Client: My target is an XRE family transcriptional regulator from Bacteroidota: MEISNTLPDREKIAARLREARALSGLSQAQAAYKLGLQRPAVSEIEAGKRKVSAEEIIQFANLYKVATSWLLLKEEESDEYMSEQIKFAARELSKMSQDDVQKLLEVIKILPK

The starting design is a 66-residue minibinder: SIAYEFLEALIEYVEENPGSAEIVFRAIKRVLEEIVREHGGSERMRRLASRVLNAVRSIILSVLSR

Backbone model:
């Protein structure tokens, strides 16, 4: 039983896949090639025209470096999950010099609002 | 800490500008690539920059899904 009273879960999953692919810097063709899929399959999945199998979700999650639960709209307790992501990121950033992290902070400050 | 200042700024920017998430991600990626070059392209720094970028990606996507 899918979540039946919202926009089709397929469209929501498709949007998350598109965003994750875009952040990964991969074209649809590149993603298809890396997963052994035909390019139209990725295009149709991202357009919501085709279901994504559980095996394909696992493949996408691994390729895009995202959680399968996030792709499947099943991220529970998002504030606690987010807090742990922030703590992990801060720990990795602390391994960089303060000057280097300052450069990261400054790039955000110059972006259009 | 400066690490938390950066992460707070990132989260606020994405919350206020969700349509610009790719722009901020690419900007961060470019700065990380510059940092790696400034450290002579060392393996240690490449791996650290990769882990930071992955963490940034996860945070951006989590913000967008809230």
């Amino acid at each position: 039983m899918e979540i039946s009273n919202t926009l089709p879960d397929r469209e929501k999953i498709a949007a998350r896949l598109r965003e994750a692919r875009a952040l990964s810097g991969l074209s649809q063709a590149q993603a298809a090639y890396k997963l052994g899929l035909q390019r139209p399959a990725v295009s149709e999945i991202e357009a919501g025209k085709r279901k994504v199998s559980a095996e394909e979700i696992i493949q996408f999650a691994n390729l895009y470096k995202v959680a399968t639960s996030w792709l499947l709209l099943k991220e529970e307790e998002s504030d606690e999950y987010m807090s742990e992501q922030i703590k992990f990121a801060a720990r990795e950033l602390s391994k960089m010099s303060q000057d280097d992290v300052q450069k990261l902070l400054e790039v955000i400050k110059i972006l259009p609002k | 800490s400066i690490a938390y200042e950066f992460l707070e700024a990132l989260i606020e920017y994405v919350e206020e500008n969700p349509g610009s998430a790719e722009i901020v991600f690419r900007a961060i990626k470019r700065v990380l690539e510059e940092i790696v070059r400034e450290h002579g392209g060392s393996e240690r720094m490449r791996r650290l920059a990769s882990r930071v970028l992955n963490a940034v990606r996860s945070i951006i996507l989590s913000v967008l899904s809230r």

Where does it sit?

Consultant: Its three helices lie against the target's largely helical C-terminal stretch, roughly M82 to P112. Binder helices 2 and 3 also reach a patch around target L23. All structures and binding effects here are predicted by computation, not measured. Each variant is compared with the template, meaning the best design so far.

Client: What do Y13N and E38Q do together?

Consultant: The modelled interface holds level, so the template stays. In helix 1, N13 gives up tyrosine's contact with target L111 and its hydrogen bond to the P112 backbone. In helix 2, Q38 trades a salt bridge with target K103 for a hydrogen bond and removes a negative charge near D100. Losses and relief may cancel.

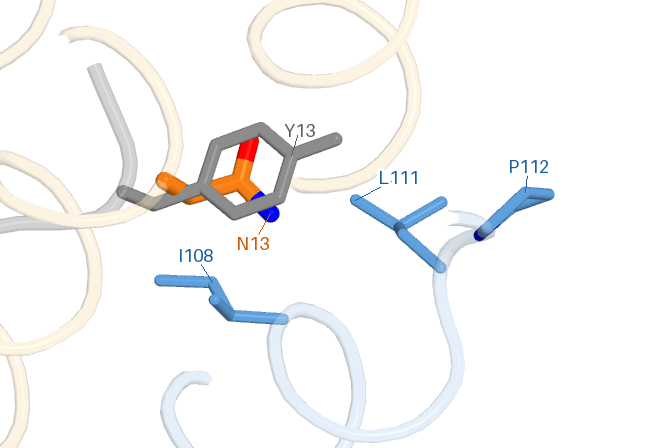
Y13N beside target I108, L111 and P112, with the old side chain gray, the new one orange and target residues blue. Throughout, dashed lines are the polar contacts of just the one model drawn; the text goes by what most predictions agree on, which may be fewer bonds.

Client: And I2V with F6Y?

Consultant: The pair is predicted to be tolerated, without gain. In helix 1, the smaller V2 still meets target Q98, V101 and Q102, while Y6 keeps an aromatic ring against L93, L104, L105 and I108.

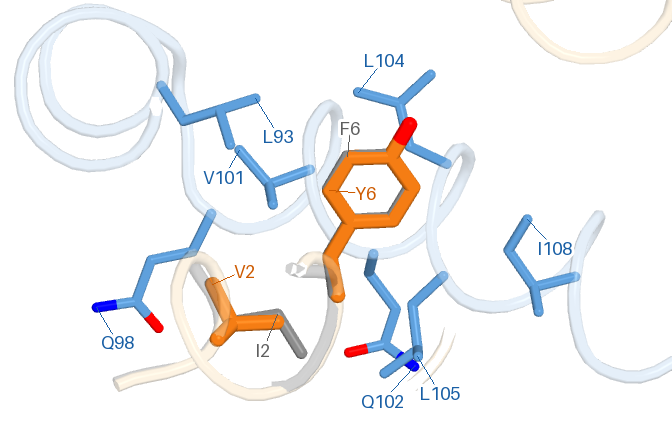
I2V and F6Y among target L93, Q98, V101, Q102, L104, L105 and I108.

Client: What about E5A?

Consultant: The prediction hardly moves. This helix 1 position only grazes target L105 with either side chain, so the glutamate probably contributes little.

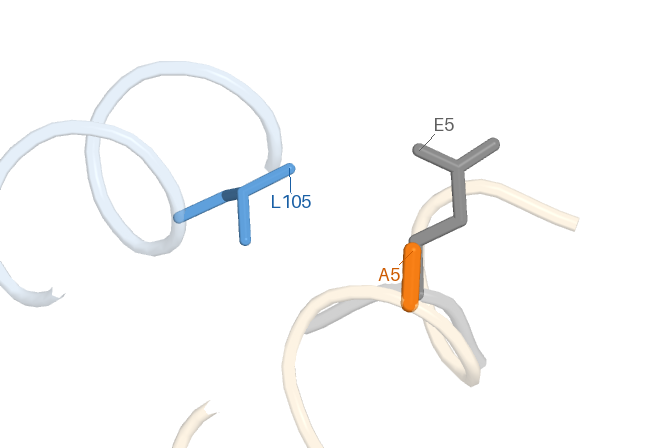
E5A near target L105.

Client: I23E and V24L, in helix 2?

Consultant: They are predicted to be neutral together. Position 23 loses only a faint contact with target L111, and L24 maintains valine's hydrophobic contact with that residue.

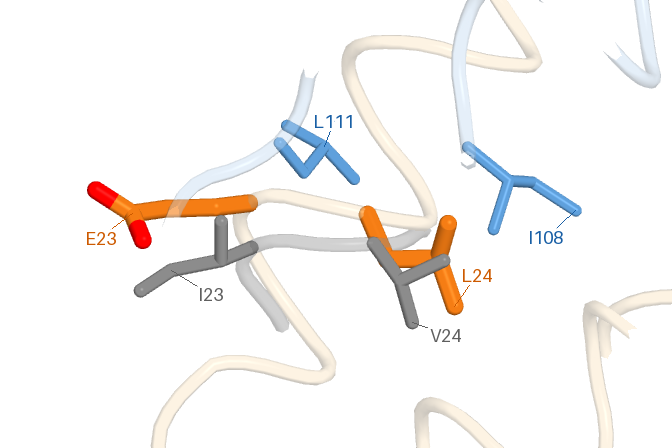
I23E and V24L with target I108 and L111.

Client: How about I60K with L61F?

Consultant: The modelled interface improves, and this variant becomes the template. In helix 3, I60 rests against target L23, and L61 against target E19, A20, L23 and W70, whereas neither replacement keeps a lasting contact. Binder E22 also leaves target A22. Releasing this patch may suit the main interface, though lost contacts alone do not explain the gain.

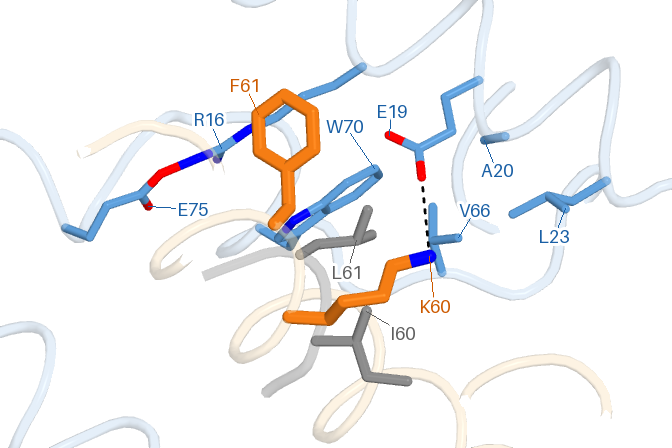
I60K and L61F with target residues including E19, A20, L23 and W70.

Client: What if K60I restores the isoleucine?

Consultant: That is predicted to be advantageous, giving a new template that differs from the start only by L61F. Neither K60 nor I60 consistently reaches the target. Binder Y13 regains target I108, but no direct contact at position 60 accounts for the result.

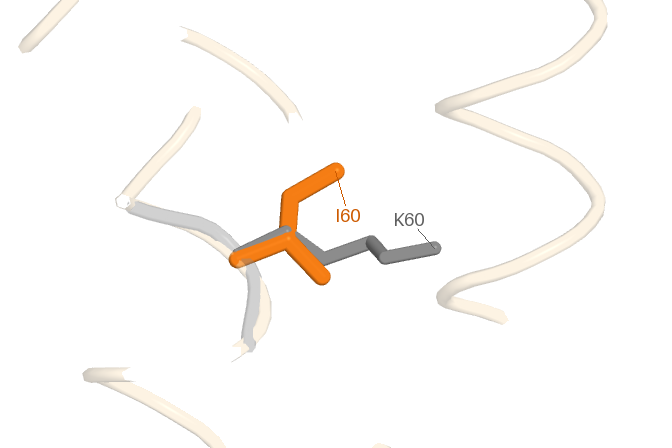
K60I, with the old binder laid onto the new pose and no target residue close enough to draw.

Client: F25H with V31M?

Consultant: The modelled interface is about as good as the template's. In helix 2, H25 touches target L23 and hydrogen-bonds to its backbone, where F25 has no stable contact. M31 covers target K103, L104 and V107, as valine does.

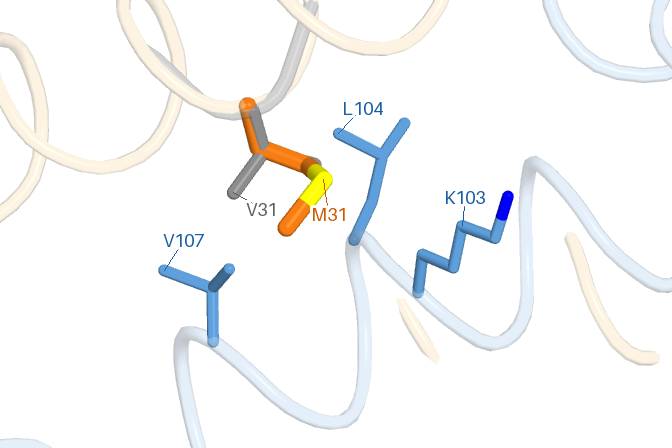
V31M against target K103, L104 and V107.

Client: And F25H with F61L?

Consultant: The modelled interface deteriorates sharply. H25 again bonds to the backbone of target L23, while L61 returns to target E19, A20, L23 and W70. Binder I60 rejoins that patch, and binder I35 loses target M96. Since the previous variant tolerates H25, the leucine is the likelier cause, despite its added contacts.

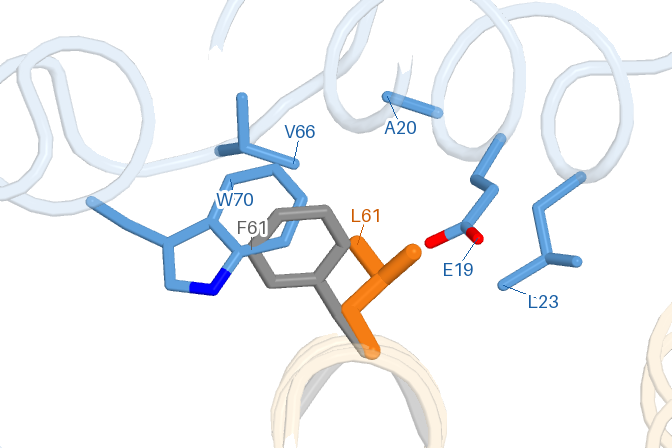
F61L with target E19, A20, L23, V66 and W70.

Client: What comes of E22V and I23E?

Consultant: No real change is predicted. V22 brings helix 2 into hydrophobic contact with target L23, and position 23 goes from brushing target L111 to brushing P112. Neither substitution is kept.

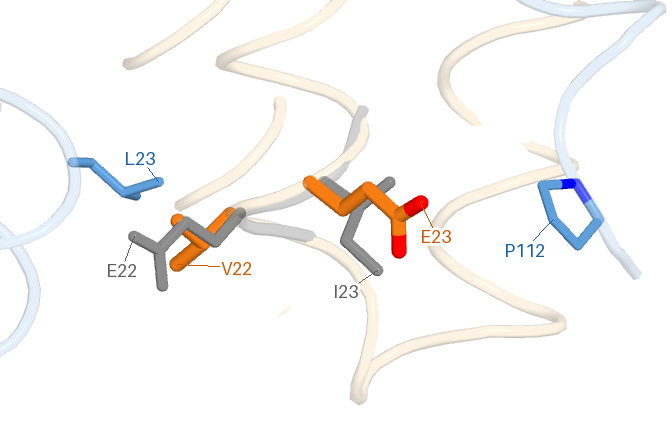
E22V and I23E near target L23 and P112.

Client: F25H with S58L?

Consultant: This pair is predicted to be tolerated, nothing more. H25 meets target L23, while position 58 in helix 3 only skims target Q85 before and after, so leucine probably finds little to bury.

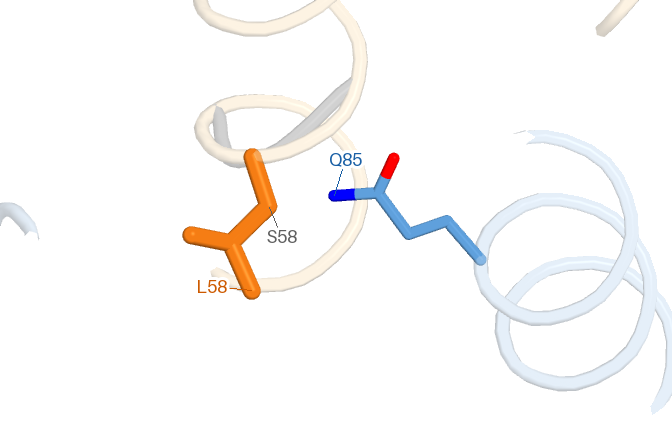
S58L beside target Q85.

Client: And F25H by itself?

Consultant: The modelled interface stays level, although H25 gains contact with target L23 and binder R57 hydrogen-bonds to target S24 and the backbone of target Y64. This strengthens the case against F61L in the earlier pairing.

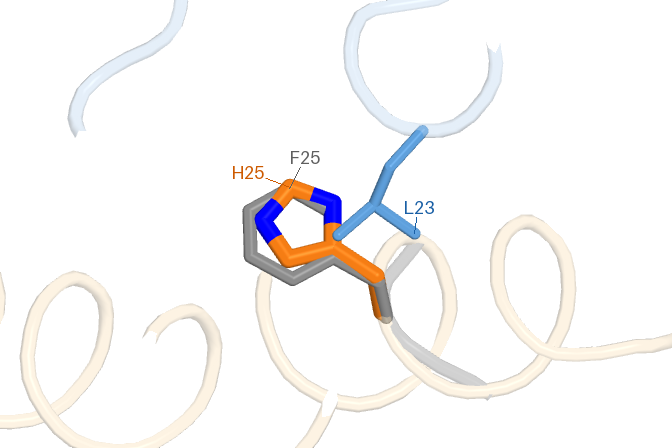
F25H beside target L23.

Client: What does A55S do?

Consultant: It is predicted to make little difference. Alanine in helix 3 touches target F88 and A89, and serine retains A89. Its small size may be why the added hydroxyl is accommodated.

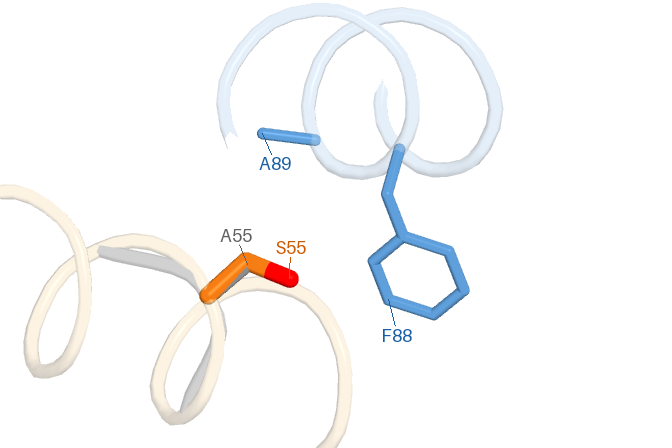
A55S with target F88 and A89.

Client: V31M alone?

Consultant: The prediction is essentially unchanged. The longer, flexible methionine keeps valine's target partners K103, L104 and V107. Elsewhere, binder I35 gains target L104 and binder A3 loses target A90.

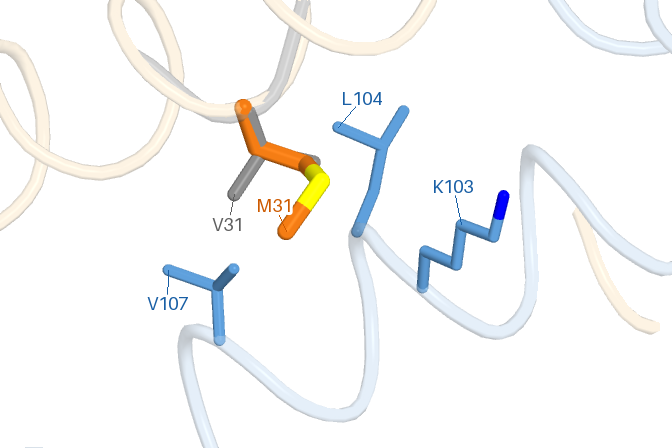
V31M with target K103, L104 and V107.

Client: How do L10M and I59Y fare?

Consultant: Together they are predicted to be damaging. M10 in helix 1 still meets target I108, and Y59 in helix 3 adds target M82 to Q85 and I86. However, binder A9 and Y13 lose I108, and binder I11 loses I86. The new side chains may displace helix 1, but neither can be blamed alone.

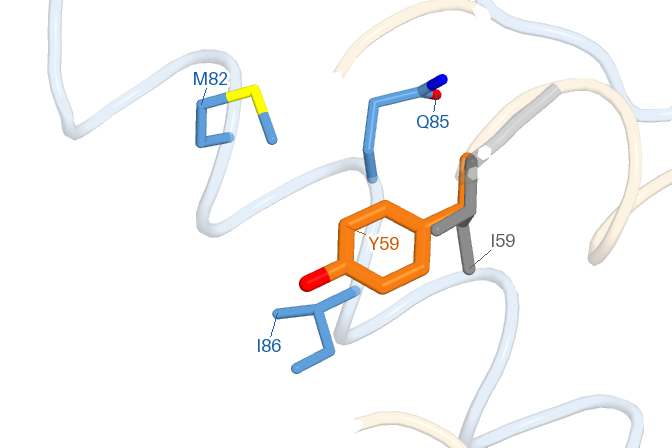
I59Y among target M82, Q85 and I86.

Client: L10W with V52N?

Consultant: Here the modelled interface deteriorates greatly, and the pose shifts. W10 stays on target I108, which binder A9 and Y13 lose. N52 in helix 3 remains against target E92 and L93, adding a hydrogen bond to the L93 backbone. Tryptophan's bulk, a polar amide in a hydrophobic spot, or both could be responsible.

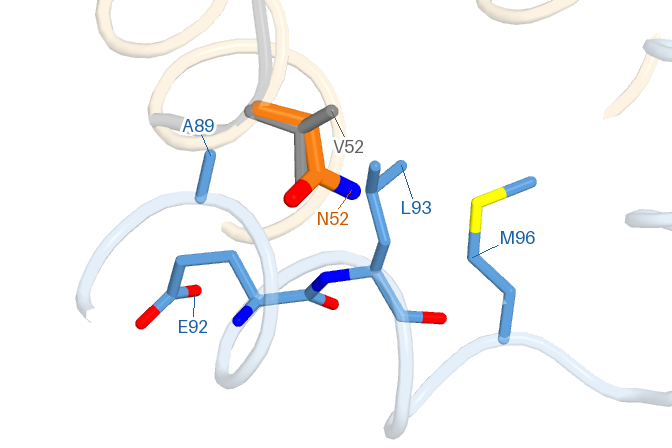
V52N among target A89, E92, L93 and M96.

Client: What about A27S?

Consultant: It is predicted to be tolerated, with no advantage. Both side chains sit in helix 2 at the fringe of target V107 and L111, where a hydroxyl probably matters little.

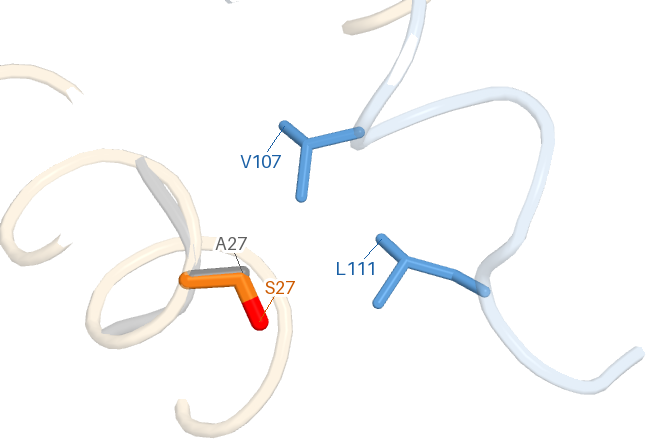
A27S near target V107 and L111.

Client: And L32M?

Consultant: The modelled interface neither improves nor deteriorates appreciably. Methionine, similarly hydrophobic, preserves leucine's contacts from helix 2 to target M96 and L104.

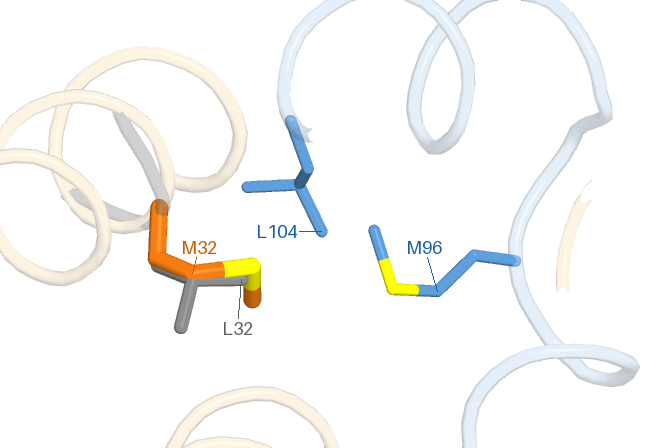
L32M against target M96 and L104.

Client: Which design comes out best overall?

Consultant: The template carrying only L61F, whose interface is confidently modelled and predicted to improve on the start: SIAYEFLEALIEYVEENPGSAEIVFRAIKRVLEEIVREHGGSERMRRLASRVLNAVRSIIFSVLSR

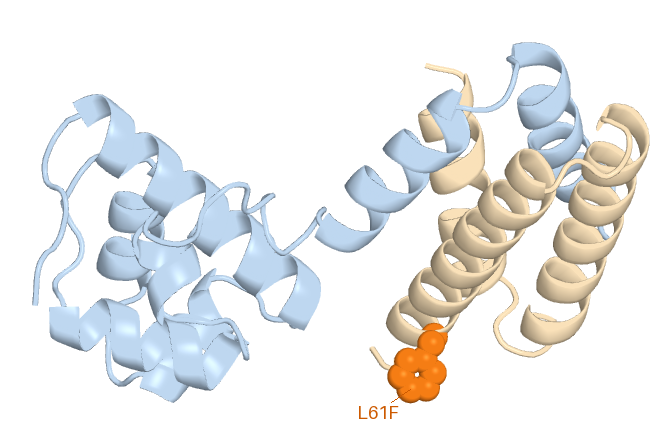
The final complex, with the target pale blue, the binder pale orange and the L61F side chain as orange spheres.

Client: So what does this target want from a binder?

Consultant: The predictions favor hydrophobic coverage of its C-terminal helices. Binder F6, L7, L10 and Y13 cover target L93, L104, I108 and L111; binder V31, L32 and I35 cover target M96, L104 and V107; and binder V52, A55 and I59 follow the target from Q85 to L93. Salt bridges join binder E38 to target K103 and binder R51 to target E92, though the former appears dispensable.

The models accept either aromatic tried at binder position 6, methionine at 31 or 32, and serine at 27 or 55. They favor retaining the aliphatic L10, V52 and I59 over bulkier or polar replacements, although that evidence comes only from paired substitutions. At 61 they prefer phenylalanine, clear of the target, to leucine lying against it. Avoid chasing extra contacts around target L23, which bring no predicted benefit in these variants.